Side-chain changes in a minibinder against a MarR family regulator

The site on this MarR family transcriptional regulator from Bacillota posed a mixed chemical problem. A helix rich in glutamate also displayed a methionine, a tyrosine and an arginine, so a binder had to cover nonpolar surface while accommodating the charges around it. Structures and outcomes alike were computed, with each effect inferred by comparing predicted interfaces, and nothing was measured.

Target sequence: MHSQQELARFREIIRLLGKNINFFDKFGASCCGISASQWQVIWEIGSAGEISLNEVAALLNLDSSTMSRAINNLAAQDVVQRQTDPVDRRYVKIHLTPKGMDFYRRMEEMIERYYGTVLYSIPADKRNQVTESLELLLKALQENKCC

Starting binder, 94 residues: GSHFLRNVYYDDYFVRFYEKDGKIKAFMYNSKEGTQHTFYLKGDSIVVKRIGRPREREVSFDDLDEELRIMVEIWREHEDEVEERFERVLELLR

The binder met the site mainly with its strands. Its Phe14 lay against the target's Met101, Tyr104, Arg105 and Glu108, while its Ile51 rested on the target's Gly49, Glu50 and His95. Each mutant was compared with the baseline, the best design so far.

The first mutant combined R16E in strand 2 with F27Y in strand 3, and predicted affinity was far lower. Arg16 had formed a salt bridge with the target's Glu108 and a hydrogen bond with its Tyr104, while Phe27 had covered its Gly49 and Met101. The mutant could not be placed reliably. Repulsion from Glu108 was a plausible cause, though the added hydroxyl may also have mattered.

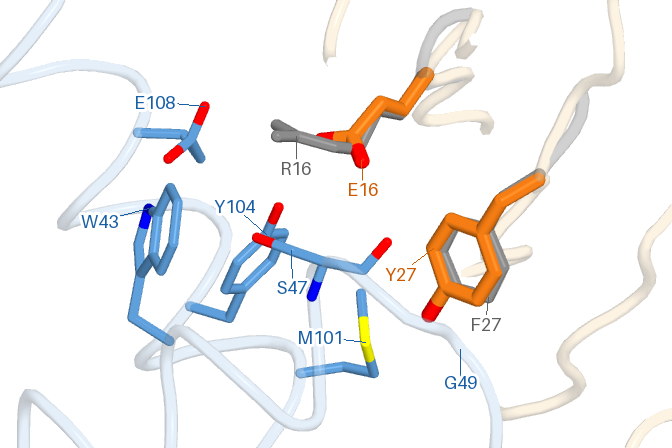
R16E and F27Y laid onto the earlier pose near target Ser47, Met101, Tyr104 and Glu108, with old side chains gray, new ones orange and target residues blue. Only one of the repeated predictions is pictured each time, with dashes for its possible hydrogen bonds; the text counts only contacts that most of the models share.

With Y13H in strand 2 and F27W, the design ranked much lower. Neither residue at position 13 made steady contact. Trp27 kept the target's Met101 but lost its Gly49, as did the binder's Ile51, and the binder's Tyr29 lost a hydrogen bond to target Asp102. The larger ring may have displaced its neighbors.

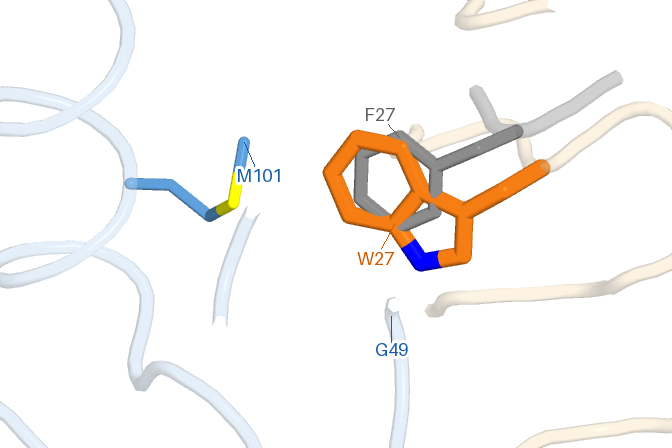
F27W beside target Gly49 and Met101.

F14W, paired with E91Y in the helix, left the ranking about level. Trp14 covered the same target residues as phenylalanine, suggesting room for a larger aromatic but no new partner for it. Position 91 only grazed the target's Lys139 in either form.

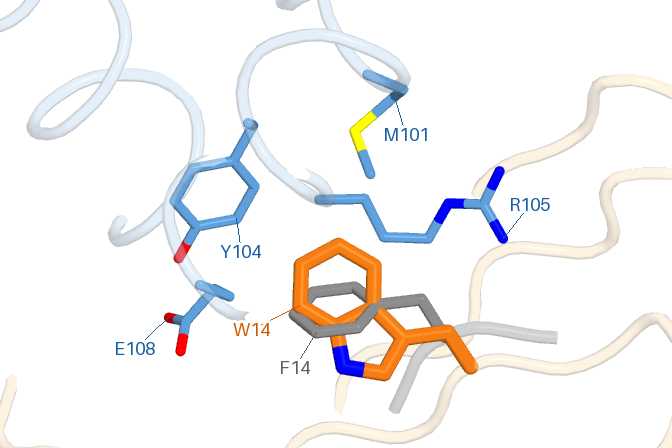
F14W among target Met101, Tyr104, Arg105 and Glu108.

N7D in strand 1 and K49D in strand 5 were together computed to be strongly unfavorable. Asn7 had hydrogen-bonded to the target's Glu108 and Glu112, and Lys49 had paired with its Glu50. No dependable binding arrangement emerged. Each change set an acid opposite an acid, so either could have been responsible.

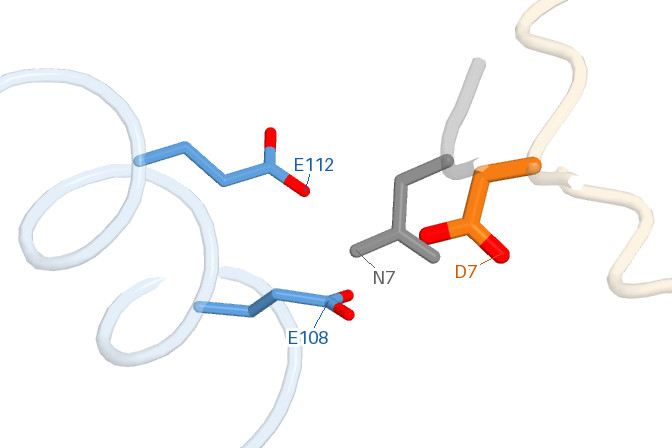
N7D facing target Glu108 and Glu112.

The modelled interaction became far weaker with N7L and R16A, and the binder's position was again uncertain. Neither leucine nor alanine can donate a side-chain hydrogen bond, so the pair probably deprived the target's Glu108 and Glu112 of polar partners.

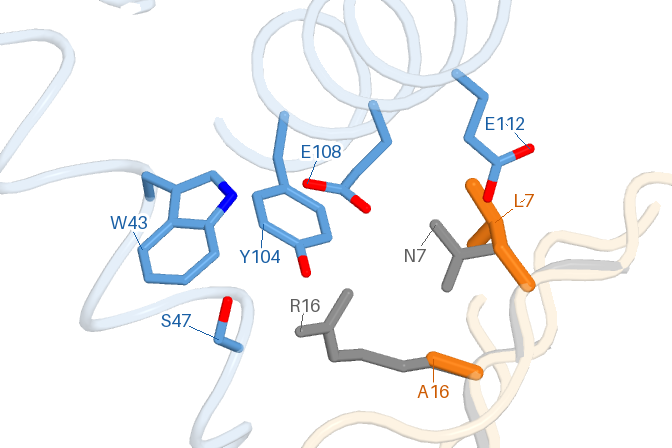
R16A and N7L laid onto the earlier pose near target Ser47, Tyr104, Glu108 and Glu112.

N7H with F27V was predicted to diminish binding. His7 preserved the hydrogen bonds to the target's Glu108 and Glu112, but Val27 lost steady contact with the target. The short, branched valine seemed the likelier cause, although the changes were not separated.

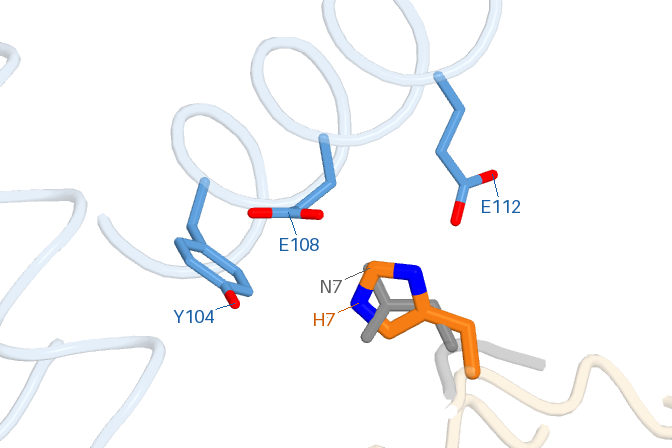
N7H near target Tyr104, Glu108 and Glu112.

Y9H, in strand 1, lowered predicted affinity. Tyr9 had lain against the target's Glu109 and Glu112 and hydrogen-bonded to the latter, whereas histidine only brushed Glu112. The smaller, more polar ring apparently covered this stretch of helix poorly.

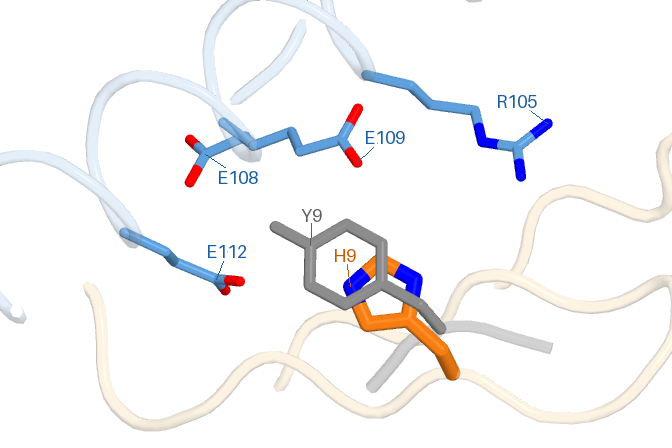
Y9H near target Arg105, Glu108, Glu109 and Glu112.

The loop change R53G made little difference to the ranking. Neither side chain engaged the target steadily. The binder's Gly52 lost a backbone hydrogen bond to target Glu50, and its Arg88 lost a salt bridge to target Glu135, at no evident cost.

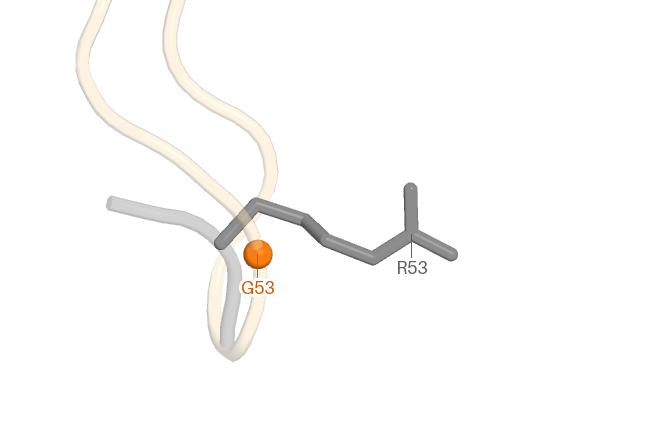
R53G, with no target residue close enough to draw.

Predicted affinity was essentially unchanged by E83R in the helix. Position 83 had no stable partner before or after, which probably explained why reversing its charge mattered so little.

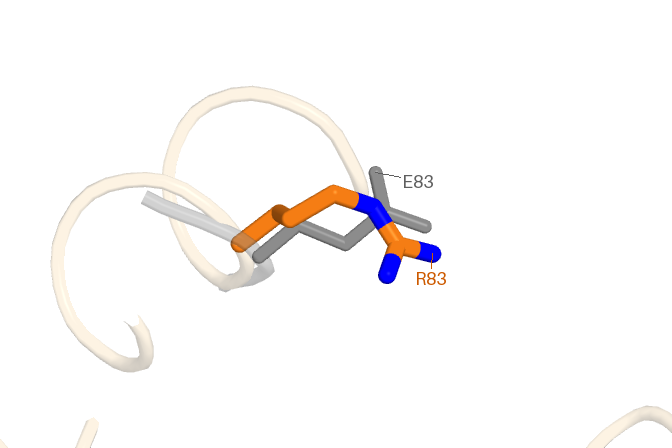
E83R, with no target residue in range.

R53Y ranked about the same as the baseline. Like arginine and glycine, tyrosine found no lasting contact from this loop position.

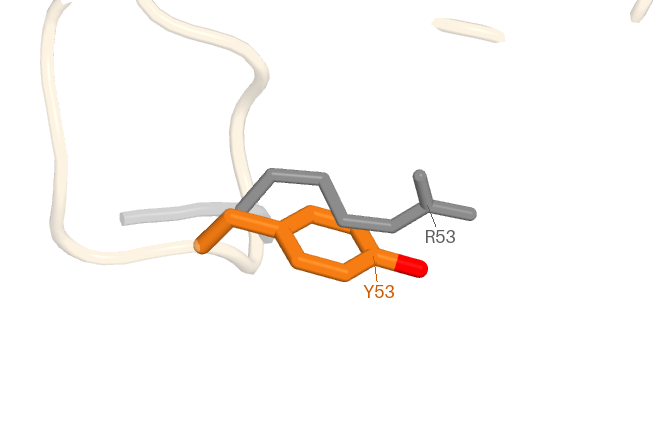
R53Y, with no target residue nearby.

R88N, in the helix, was computed to be roughly neutral. The shorter, uncharged asparagine gave up the salt bridge to the target's Glu135, suggesting that this outlying pair contributed little.

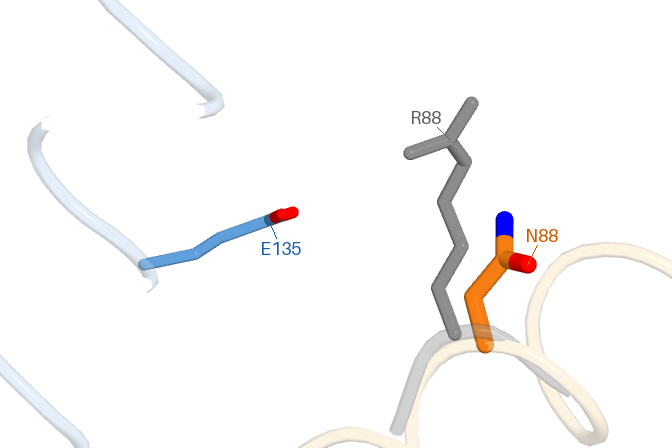
R88N near target Glu135.

Y9F together with R16K was predicted to boost binding, and this mutant became the baseline. Phe9 gave up the hydrogen bond to the target's Glu112 but spread across its Arg105, Glu108, Glu109 and Glu112. Such charged side chains have nonpolar stems on which a ring can rest. Lys16 stayed positive but exchanged arginine's bonds to target Tyr104 and Glu108 for a hydrogen bond to the backbone of target Ser47. Broader packing could explain the gain, but neither change was tested alone.

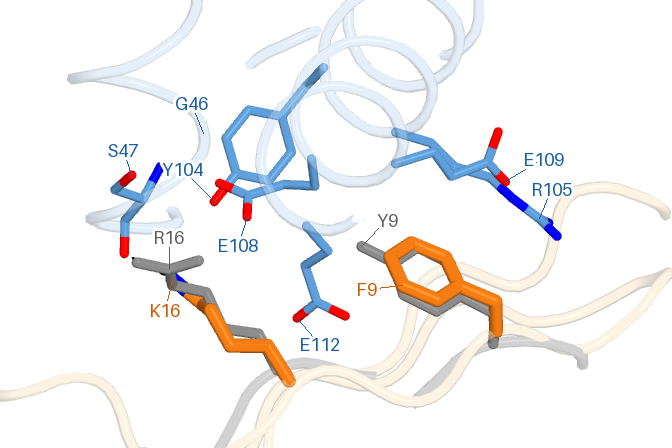
Y9F and R16K with target Ser47, Tyr104, Arg105, Glu108, Glu109 and Glu112.

D11E in a loop and Q36R in strand 4 sent predicted affinity far lower. Asp11 had scarcely reached the target's Arg105, while Gln36 had hydrogen-bonded to the backbone of its Leu96 and rested on its Met101. The mutant had no trustworthy placement. A long, charged arginine may have fitted badly where the neutral amide sat, though D11E could not be excluded.

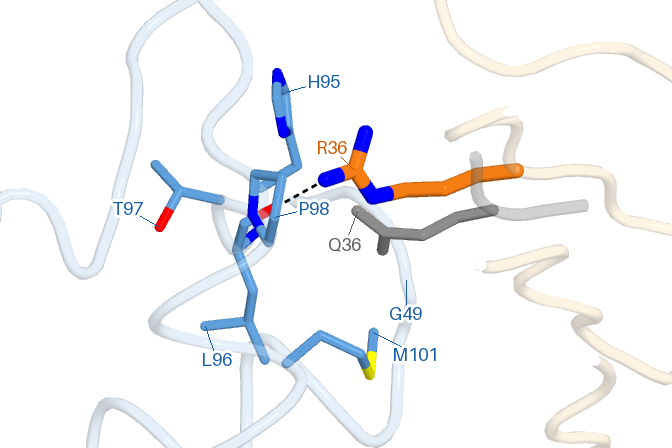
Q36R near target His95, Leu96, Pro98 and Met101.

The mutant carrying N7Q and R94Y ranked lower. Gln7 still hydrogen-bonded to the target's Glu108 and Glu112, with its packing shifted from Glu112 to Glu108, and the terminal position 94 remained without a steady partner. The binder's Lys16 switched its hydrogen bond from target Ser47 to Tyr104. These contacts did not clearly explain the decline.

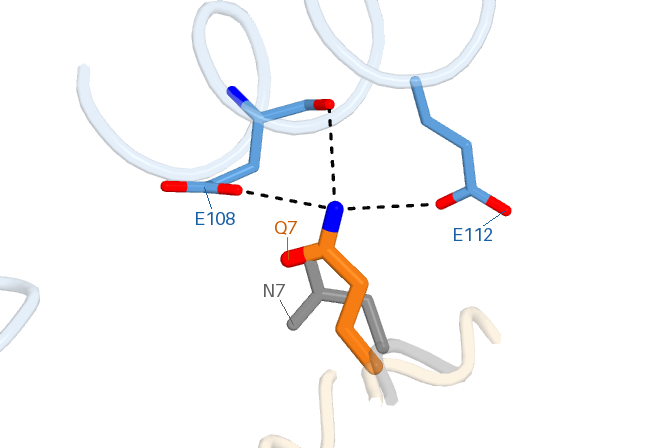
N7Q facing target Glu108 and Glu112.

F27M made the modelled interaction stronger and was carried into the baseline. Methionine touched the target's Met101, as phenylalanine had. Nearby, the binder's Lys16 gave up its hydrogen bond to target Ser47, bonded to and packed against target Tyr104, and formed a salt bridge with target Glu108. The slimmer, flexible side chain may have let the sheet settle more favorably.

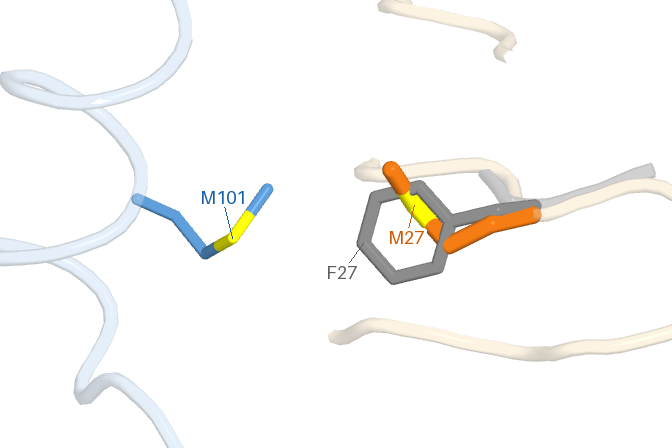
F27M beside target Met101.

G34Y in strand 4, combined with K49R, was computed to be highly unfavorable. Arg49 retained the salt bridge to the target's Glu50, and Tyr34 pressed on its Pro98, which glycine had only skimmed. The binder's Tyr29 lost a hydrogen bond to the Pro98 backbone, and its Tyr13 lost a backbone hydrogen bond to target Arg105. The new bulk may have levered the sheet away, though it was not tested alone.

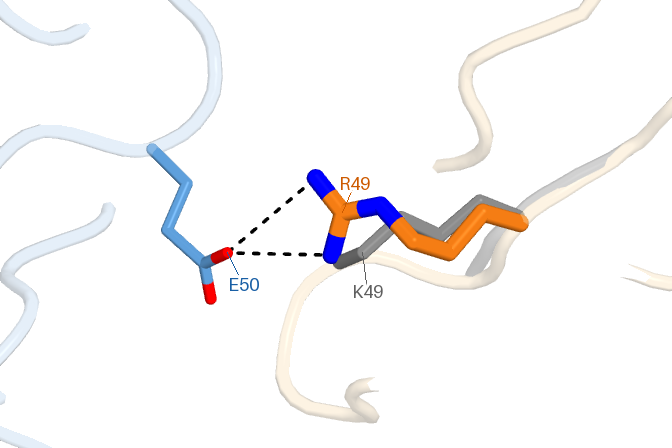
K49R facing target Glu50.

Y29M, in strand 3, left predicted affinity about where it was. Methionine could not keep tyrosine's hydrogen bonds to the target's Pro98 backbone and Asp102, but it packed against target Met101 and Tyr104. The binder's Gln36 gained a hydrogen bond to the backbone of target Gly46, while its Phe14 and Met27 slipped off Met101. Gains and losses seemed to cancel, and Tyr29 was retained.

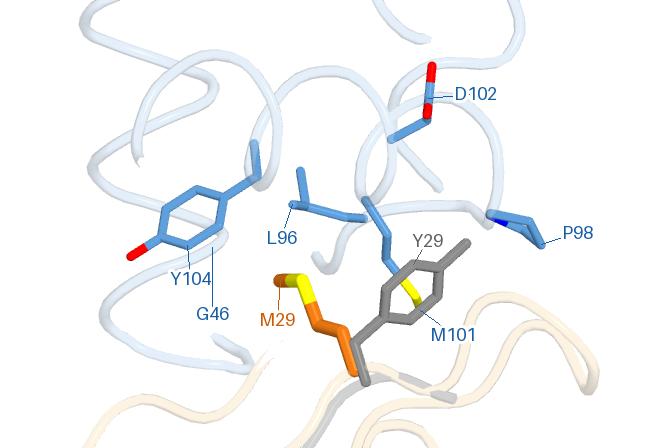
Y29M near target Pro98, Met101, Asp102 and Tyr104.

M27W was predicted to diminish binding sharply. Tryptophan reached the target's Tyr104 as well as its Met101, but the binder's Phe14 lost Met101, and its Phe9 and Tyr13 lost their contacts with target Arg105. As in the earlier Trp27 mutant, the large ring appeared to disrupt the surrounding interface.

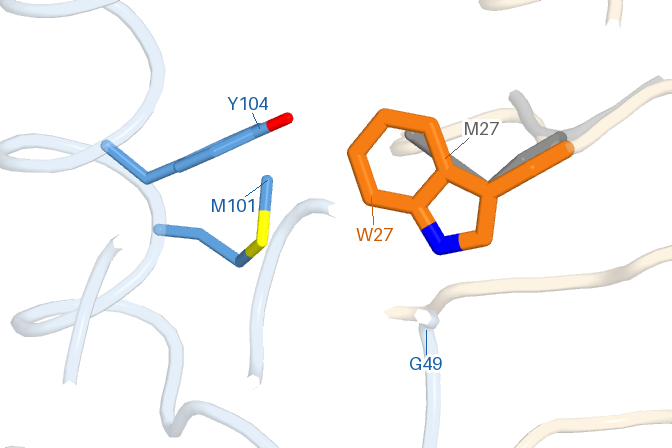
M27W near target Gly49, Met101 and Tyr104.

The best design overall carried Y9F, R16K and F27M. It ranked far higher than the start, and its interface was predicted with confidence.

Final binder: GSHFLRNVFYDDYFVKFYEKDGKIKAMMYNSKEGTQHTFYLKGDSIVVKRIGRPREREVSFDDLDEELRIMVEIWREHEDEVEERFERVLELLR

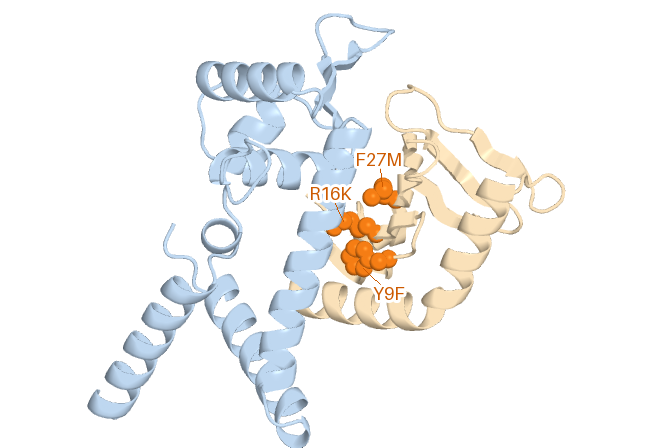
The final complex, with the target pale blue, the binder pale orange and the changed side chains as orange spheres.

Taken together, the predictions favored a nonpolar core edged with hydrogen-bond donors and positive charges. On the binder, this meant aromatic rings at positions 9 and 14 lying along the target helix from Met101 to Glu112, and a flexible, medium-sized methionine at 27 against target Met101. The favored design kept Asn7 and Lys16 facing target Glu108, Lys49 opposite target Glu50, Gln36 at the target's Leu96 backbone and a small Gly34 beside its Pro98. Support for these polar and small residues came only from paired changes. Position 29 accepted tyrosine or methionine, and positions 53, 83 and 88 mattered little.

The clearest things to avoid were tryptophan at 27 and histidine at 9. Paired changes also argued against acids facing the target's glutamates, loss of the donors at 7 and 16, valine at 27, and added bulk at 34 or 36.